The target is a GSKIP domain-containing protein from Araneoidea: MEMDLPVGKRENELWIDWKEEAVFVIRDVGFAVKDIAISTKIPQTQTEIYLNVETKEGQKLCVELSSYGFKVVSDCFDKVNEFYEDQTYYETFYALMDKYSSQFRECFAAALEKKLSQLTS

The starting binder was a nanobody, numbered sequentially along its chain: QVQLQESGGGLVQPGGSLRLSCAASGFTNRVLLESWVRQAPGEGREWVSRITLFFGGKYYADSVKGRFTIARDNVKNTLYLLMDSLKSDDTAVYYCARLTFDPETGRKDIYWGQGTQVTVSS

In silico complex, binder last:
């Protein structure tokens, strides 16, 4: 009976690489925003990474991605405002953007409808 | 109380297919990631595939890319590994694993199943 954790590159195989997750988010939602990129000014840590998002409406956001979810940390790029009005952790990027961008909501709804018509399981 | 139980392993000829299942029960914490890991006789464990909860990103080791597919049935709380074009090098015990997160404490835990044997005989 094997009770031990796997050997080899085990931590990289089981733990979240926040840069990889951020790259997936950017690739999947880039069509529905004016701009999205990983912040190069706010240091990534083992527990979080920051995204700069400009909505199609022109609003700028800085978004924290962590095990807690997605959180808006300021209304400008590359800044963390601890007293930002919205302290919500959203479970998905879509839930966050549903509140911040009607054009994102419209673009995402159209894309999701297309994906669901093609769904195979 | 939490359990992961793999099934679907067996003996198959090269070029064959298998579907592994991992049924989960008793989990209350947020699940961040689910993974398949395999261990061949006399070797270390090798990650095979993983799926993340945040976006559902699917990742594969180079050795299985294009041949294996990870999938999840949220209704049944079951993780799958669909294995096609099986080779003798795929012979191993396959384990599912689940990474959880407790937002109240910040604690992460890894849970493992007991494994299911896959044998590809040449």
């Amino acid at each position: 009976m094997e009770m031990d954790l796997p050997v080899g590159k085990r931590e990289n195989e089981l733990w979240i690489d926040w840069k990889e997750e951020a790259v997936f988010v950017i690739r999947d939602v880039g069509f529905a925003v004016k701009d999205i990129a990983i912040s190069t000014k706010i240091p990534q840590t083992q527990t979080e990474i920051y995204l700069n998002v400009e909505t199609k409406e022109g609003q700028k956001l800085c978004v924290e991605l962590s095990s807690y979810g997605f959180k808006v940390v300021s209304d400008c790029f590359d800044k963390v405002n601890e007293f930002y009005e919205d302290q919500t952790y959203y479970e998905t990027f879509y839930a966050l953007m549903d509140k911040y961008s009607s054009q994102f909501r419209e673009c995402f709804a159209a894309a999701l409808e297309k994906k669901l018509s093609q769904l195979t399981s | 109380q939490v359990q992961l139980q793999e099934s679907g392993g067996g003996l198959v000829q090269p070029g064959g297919s298998l579907r592994l299942s991992c049924a989960a029960s008793g989990f209350t914490n947020r699940v961040l990631l689910e993974s398949w890991v395999r261990q061949a006789p006399g070797e270390g464990r090798e990650w095979v595939s993983r799926i993340t909860l945040f976006f559902g990103g699917k990742y594969y080791a180079d050795s299985v890319k294009g041949r294996f597919t990870i999938a999840r049935d949220n209704v049944k709380n079951t993780l799958y590994l669909l294995m096609d074009s099986l080779k003798s090098d795929d012979t191993a015990v396959y384990y599912c694993a689940r990474l959880t997160f407790d937002p109240e404490t910040g604690r992460k835990d890894i849970y493992w199943g007991q494994g299911t044997q896959v044998t590809v005989s040449s």

All structures and effects on binding described here came from prediction, not from laboratory tests.

## Mutant 1: position 54

In comparison to the starting design, the binder carrying arginine in place of Phe54 showed a loss of predicted affinity. This CDR2 phenylalanine had rested against the target's Trp18 and Leu65, and with arginine the binder could not be placed reliably. A charged group was probably a poor match for that nonpolar patch. Phe54 was kept.

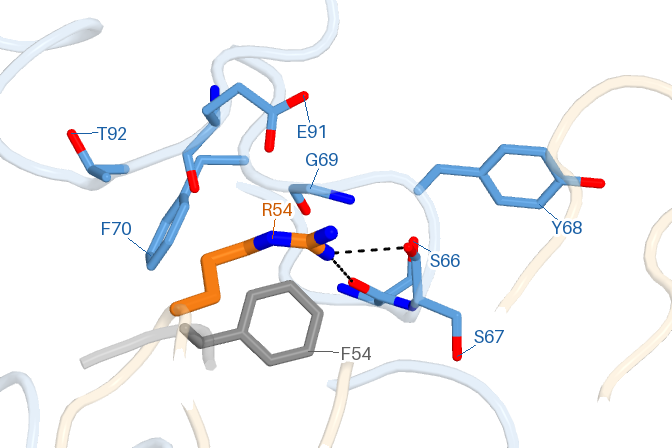
Arginine (orange) in place of Phe54 (gray), with target residues in blue, including Ser67, Tyr68, Phe70 and Glu91. The close-ups each come from a single predicted structure, whose polar contacts are dashed; some don't hold up in repeat predictions, and the text doesn't count them.

## Mutant 2: position 32

With serine in place of the binder's Leu32, the complex was predicted to form less readily. The leucine, in CDR1, had packed against Ile16 and Ser67 of the target, whereas the mutant had no well-defined binding position. A polar hydroxyl may have been ill suited to the greasy surface of Ile16. The substitution was dropped.

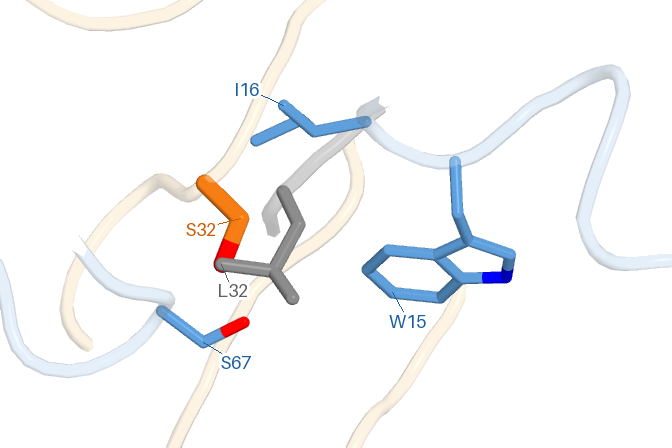
Serine in place of Leu32, near the target's Trp15, Ile16 and Ser67.

## Mutant 3: position 105

Serine in place of Thr105 in the binder was expected to leave affinity about the same. Neither residue made a steady contact with the target from this CDR3 position, so the lost methyl group presumably had little to do. Thr105 stayed.

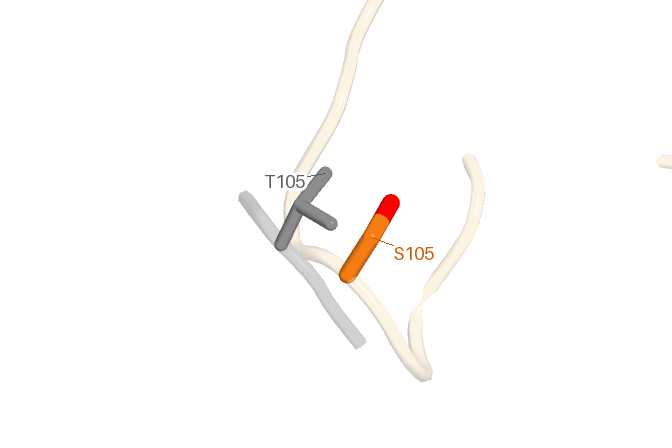
Serine in place of Thr105, with no target residue close enough to be drawn.

## Mutant 4: position 32

For tyrosine in place of the binder's Leu32, the predicted effect on binding was unfavorable. Leucine's packing on the target's Ile16 and Ser67 gave way to an uncertain arrangement of the two proteins. Tyrosine is bulkier and, like serine, carries a hydroxyl, so size or polarity could have been responsible. Leucine was retained.

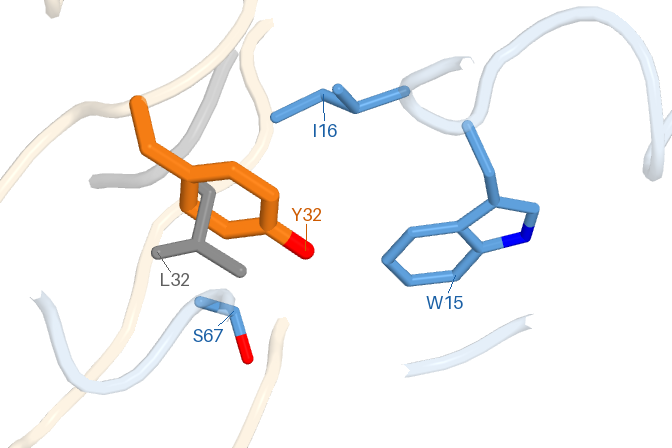
Tyrosine in place of Leu32, beside Trp15, Ile16 and Ser67 of the target.

## Mutant 5: position 110

Consider threonine in place of Ile110, in CDR3. Relative to the starting design, the modelled affinity of this binder was raised. Both side chains lay against the target's Leu14, but the binder shifted. Its Leu99 gained a contact with Leu14 and its Phe55 reached the target's Phe93. Meanwhile, its framework residues Val37 and Arg45 left the target's Pro6, and Arg45 lost a hydrogen bond to the backbone of the target's Asp4.

Threonine is branched like isoleucine but smaller and more polar, which may have let the binder settle differently. This mutant became the best design so far.

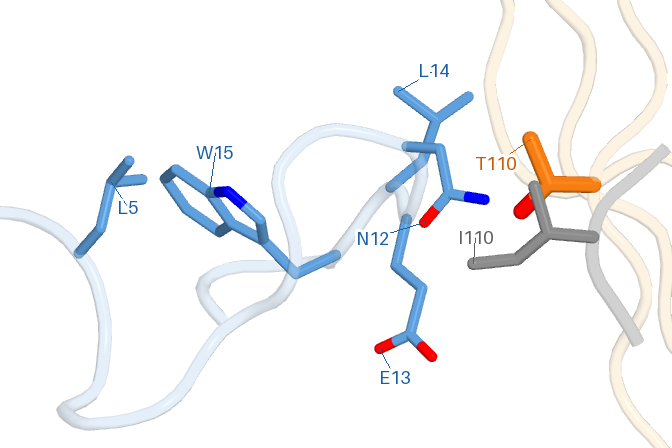
Threonine in place of Ile110, with the target's Asn12, Glu13, Leu14 and Trp15.

## Mutant 6: position 108

Compared with the best design so far, the binder carrying serine in place of Lys108 showed a gain in predicted affinity. The CDR3 lysine had hydrogen-bonded to the target's Ser67, while serine made no lasting contact. The binder shifted again, bringing its Ala97 onto the target's Leu14. Holding a long, flexible lysine still has a cost, and its hydrogen bond may have been worth less than the new fit. Ser108 was carried forward.

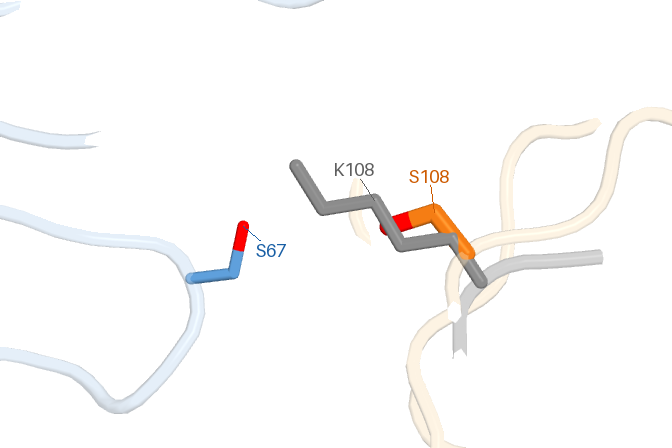
Serine in place of Lys108, shown with the target's Ser67.

## Mutant 7: positions 55, 58 and 106

When the binder took isoleucine in place of Phe55, tyrosine in place of Lys58 and tyrosine in place of Gly106, the complex was predicted to form far less readily. In CDR2, Phe55 had touched the target's Val25 and Phe70; isoleucine kept Val25 and exchanged Phe70 for Glu21 and Leu65. Position 58 only grazed the target's Phe24, before and after. In CDR3, Tyr106 leaned on the target's Tyr68, which glycine had hardly reached.

Elsewhere, the binder's Arg30 lost its hydrogen bonds to the target backbone at Ser67 and Tyr68. That may have outweighed the added packing, though no single substitution could be blamed. None was kept.

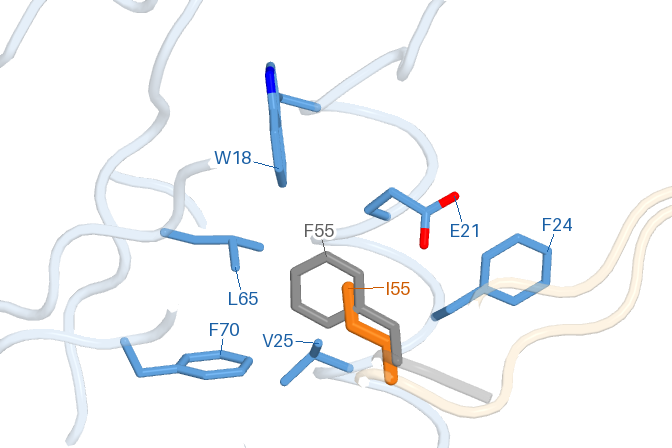
Isoleucine in place of Phe55, among the target's Glu21, Val25, Leu65 and Phe70.

## Mutant 8: positions 33, 98 and 99

Aspartate in place of Leu33, asparagine in place of Arg98 and threonine in place of Leu99 in the binder were together expected to lower affinity sharply. Leu33 in CDR1 had contacted the target's Leu14. In CDR3, Leu99 had covered the target's Leu14, Trp15 and Ile16, while Arg98 merely brushed Leu14. No dependable complex emerged for the mutant. Putting charged and polar groups against this hydrophobic loop was a likely cause, but the substitutions were not tested separately. All were discarded.

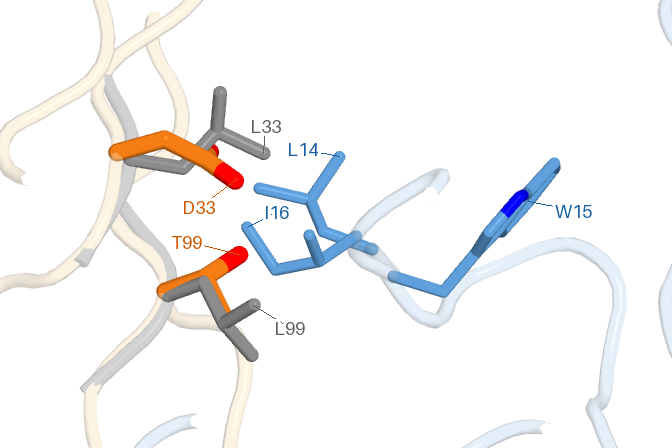
Threonine in place of Leu99 and aspartate in place of Leu33, laid onto the earlier design's pose beside the target's Leu14, Trp15 and Ile16.

## Mutant 9: position 55

Threonine in place of the binder's Phe55 was computed to be favorable for binding. The ring had packed against the target's Val25 and Phe70. Threonine kept the Val25 contact and both touched and hydrogen-bonded to the target's Glu21. Its methyl and hydroxyl groups plausibly suited a helix face where nonpolar and acidic residues meet.

The binder's Phe54 and Tyr59 also gained contacts with the target's Ile16 and Glu21, respectively, although its Arg30 lost the bond to the backbone of the target's Tyr68. Thr55 joined the best design so far.

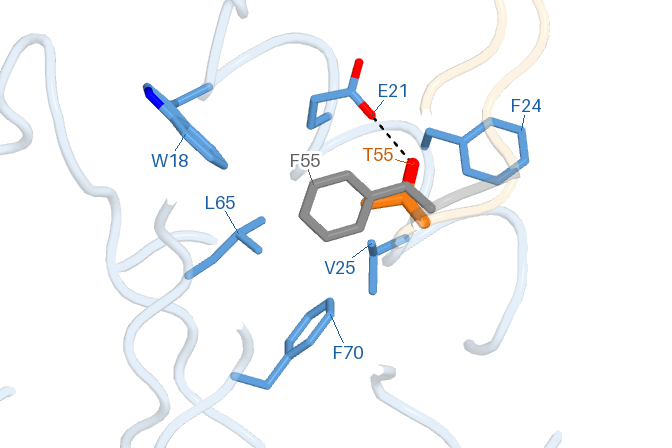
Threonine in place of Phe55, facing the target's Glu21, Phe24, Val25 and Phe70.

## Mutant 10: position 52

Consider serine in place of Thr52, in CDR2. Relative to the best design so far, this binder's predicted affinity was lowered. Serine preserved the hydrogen bond to the target's Glu21 but not threonine's packing against it. The binder's Phe54 also lost touch with the target's Ile16, and its Arg30 traded a salt bridge with the target's Glu91 for a backbone hydrogen bond at Tyr68. The methyl group seemed to support the fit in this setting, and Thr52 stayed.

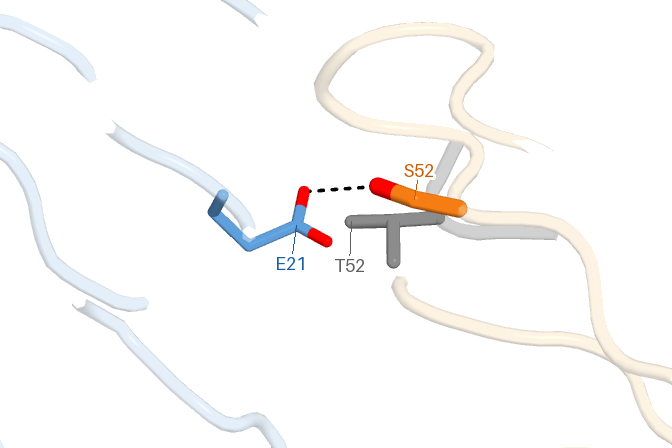
Serine in place of Thr52, next to the target's Glu21.

## Mutant 11: positions 54, 59 and 101

In comparison to the best design so far, the binder carrying arginine in place of Phe54, lysine in place of Tyr59 and threonine in place of Phe101 showed a large loss of predicted affinity. Phe54 had lain against the target's Ile16, Trp18 and Leu65. Tyr59, also in CDR2, had contacted the target's Glu20 and Glu21, hydrogen-bonding to the latter, and Phe101 in CDR3 had rested on the target's Ser67 and Tyr68.

The mutant could not be positioned with confidence. Removing so much aromatic surface probably cost more than positive charges near the glutamates could repay. The set was rejected.

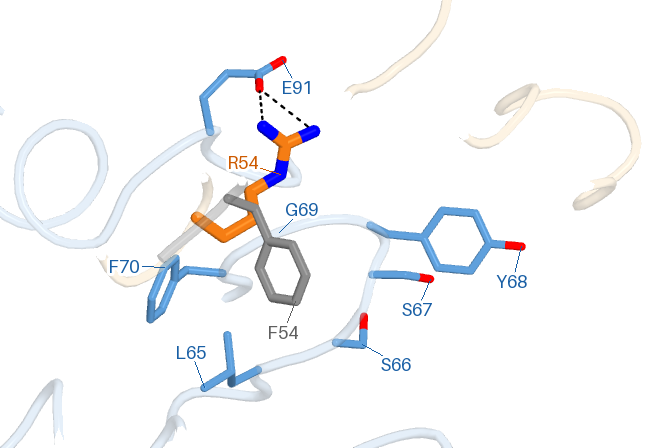
Arginine in place of Phe54, with the target's Leu65, Ser67, Tyr68, Phe70 and Glu91.

## Mutant 12: positions 52, 54 and 103

With serine in place of Thr52, isoleucine in place of Phe54 and aspartate in place of Pro103 in the binder, the complex was predicted to form more readily. Ser52 kept only the hydrogen bond to the target's Glu21. Ile54 held on to the target's Trp18 but not Ile16 or Leu65, and Asp103 in CDR3 scarcely reached the target's Tyr68, where proline had packed. The binder's Thr55 gained a contact with the target's Phe24, while its Arg30 lost the salt bridge to the target's Glu91.

These changes, mostly losses, did not explain the outcome. Ser52 had been unfavorable alone, so its companions either outweighed that cost or altered it. All three were carried forward.

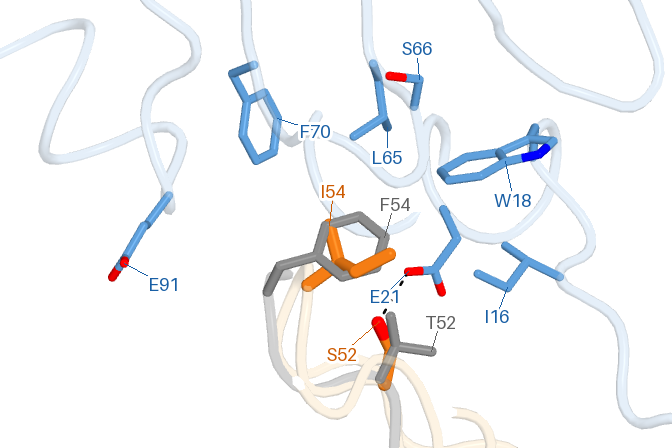
Isoleucine in place of Phe54 and serine in place of Thr52, near the target's Ile16, Trp18, Glu21 and Leu65.

## Mutant 13: positions 32, 35 and 50

Proline in place of Leu32, tyrosine in place of Ser35 and leucine in place of Arg50 in the binder were expected to lower affinity greatly. In CDR1, Leu32 had touched the target's Ile16 and Ser67, and Ser35 the target's Leu14. Arg50 in CDR2 had formed a salt bridge with the target's Glu20. The mutant's placement was uncertain. Proline could have distorted the loop, tyrosine could have crowded Leu14, and leucine cannot form a salt bridge, but their shares were unknown. None was adopted.

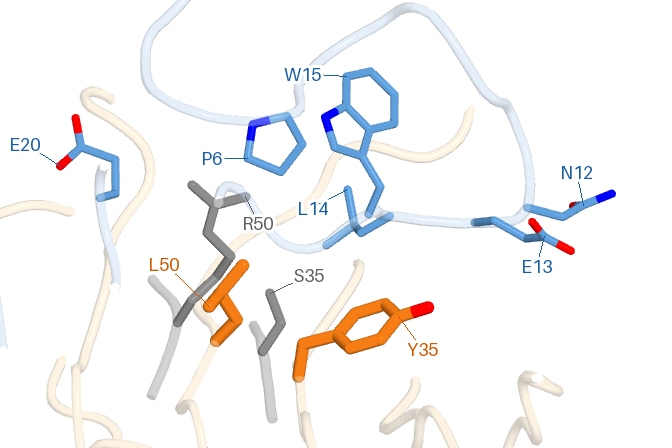
Leucine in place of Arg50 and tyrosine in place of Ser35, with the target's Glu13, Leu14, Trp15 and Glu20.

## Mutant 14: position 103

Lysine in place of the binder's Asp103 had essentially no effect on predicted binding. Aspartate had only skimmed the target's Tyr68, whereas lysine packed against it and formed a salt bridge with the target's Glu91. The binder's Leu33 and Ile54 also reached the target's Ile16 and Phe70, respectively. The extra contacts brought no clear benefit, perhaps partly because charged groups must shed water to pair. Asp103 remained.

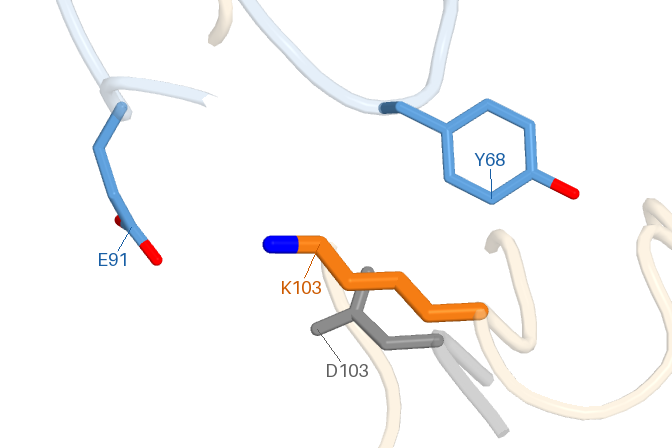
Lysine in place of Asp103, beside the target's Tyr68 and Glu91.

## Mutant 15: position 32

Consider alanine in place of Leu32. Relative to the best design so far, this binder's modelled affinity was neither clearly raised nor lowered. Alanine gave up the target's Ser67 and only grazed Ile16, while the binder's Ile54 picked up a contact with Ser67, possibly compensating. Serine and tyrosine may therefore have suffered more from polarity or bulk than from the absence of leucine, although they were tested in an earlier design. Leu32 was kept.

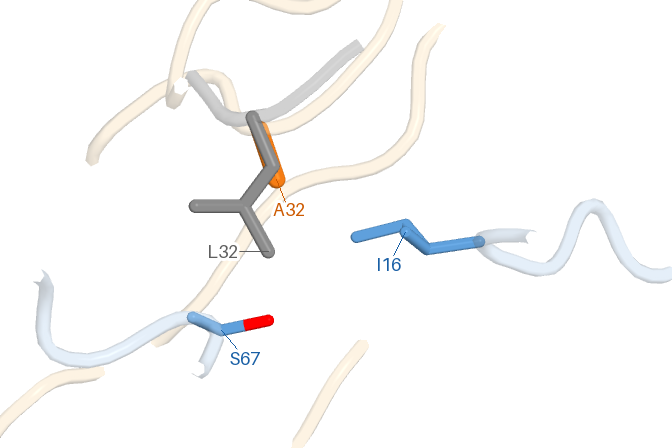
Alanine in place of Leu32, near the target's Ile16 and Ser67.

## Mutant 16: position 30

Compared with the best design so far, the binder carrying tryptophan in place of Arg30 showed a steep loss of predicted affinity. This CDR1 arginine had hydrogen-bonded to the backbone of the target's Ser67, and the mutant gave no trustworthy complex. A broad, rigid ring probably could not match arginine's flexible reach to that backbone. Arg30 was retained.

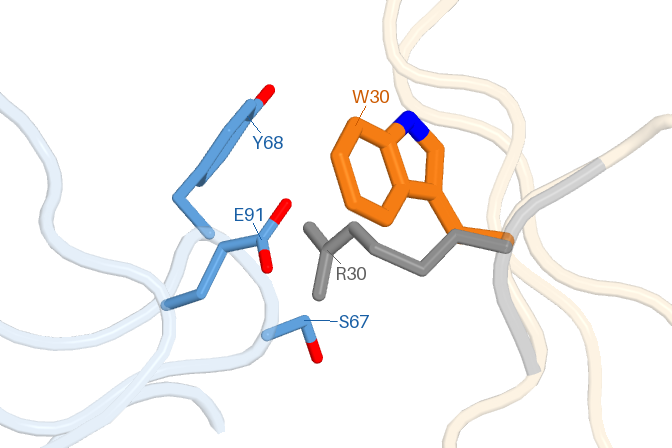
Tryptophan in place of Arg30, laid onto the earlier design's pose with the target's Ser67, Tyr68 and Glu91.

## Mutant 17: position 106

With proline in place of the binder's Gly106, the complex was predicted to form about as readily. Both residues made only glancing contact with the target's Tyr68, though the binder's Asp103 now settled against that ring. CDR3 apparently tolerated a stiffer backbone here without profiting from it. Gly106 stayed.

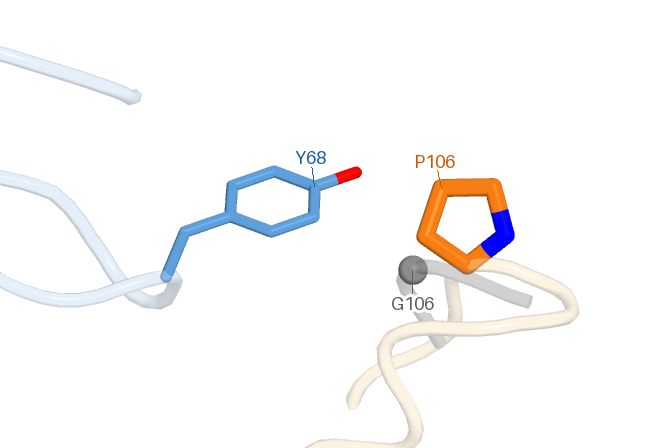
Proline in place of Gly106, next to the target's Tyr68.

## Mutant 18: position 57

Alanine in place of Gly57 in the binder's CDR2 was expected to leave affinity largely intact. Alanine packed against the target's Phe24, which glycine had hardly touched. The binder's Arg50 gained a contact with the target's Met3 but lost its salt bridge to Glu20. The binder's Tyr59 lost both its hydrogen bond to the backbone of that glutamate and its packing on the target's Glu21. Gains and losses may have cancelled, and the substitution was not kept.

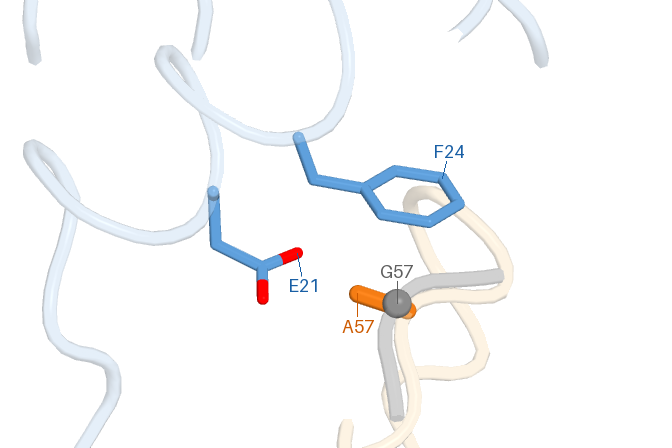
Alanine in place of Gly57, with the target's Glu21 and Phe24.

## What the target wants from a binder

The best design overall was mutant 12, predicted to bind far better than the start. It differed by Ser52, Ile54, Thr55, Asp103, Ser108 and Thr110.

Its sequence was: QVQLQESGGGLVQPGGSLRLSCAASGFTNRVLLESWVRQAPGEGREWVSRISLITGGKYYADSVKGRFTIARDNVKNTLYLLMDSLKSDDTAVYYCARLTFDDETGRSDTYWGQGTQVTVSS

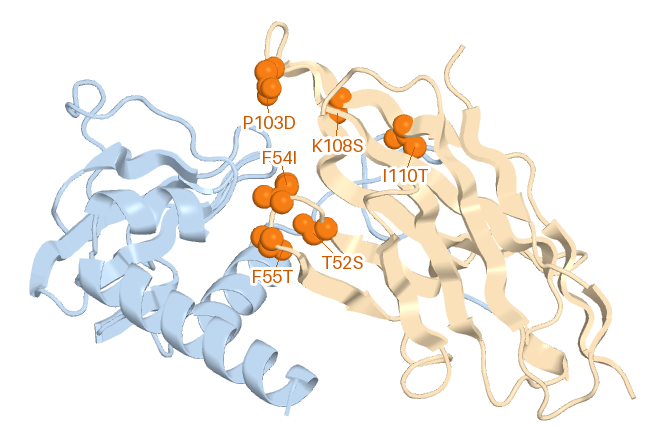
The whole final complex, with the target pale blue, the binder pale orange and the side chains that differ from the start as orange spheres.

The predictions favored mostly nonpolar cover for the target's Leu14 and Ile16, supplied by the binder's Leu32, Leu33 and Leu99 alongside the compact Ser35, Ala97 and Thr110. The binder's Thr110 and Trp112 also hydrogen-bonded to that loop's backbone. The target's acidic Glu20 and Glu21 were matched by the binder's positive Arg50 and the hydroxyl-bearing Ser52, Thr55 and Tyr59. A hydrophobic residue at binder position 54 suited the target's Trp18, while the binder's Arg30 and Phe101 held the target loop at Ser67 and Tyr68.

Small polar side chains were favored at binder positions 55, 108 and 110, and the single substitutions at 57, 103, 105 and 106 mattered little. The predictions argued against arginine at 54, serine or tyrosine at 32, tryptophan at 30, and replacing several interface leucines or aromatic residues with polar ones at once.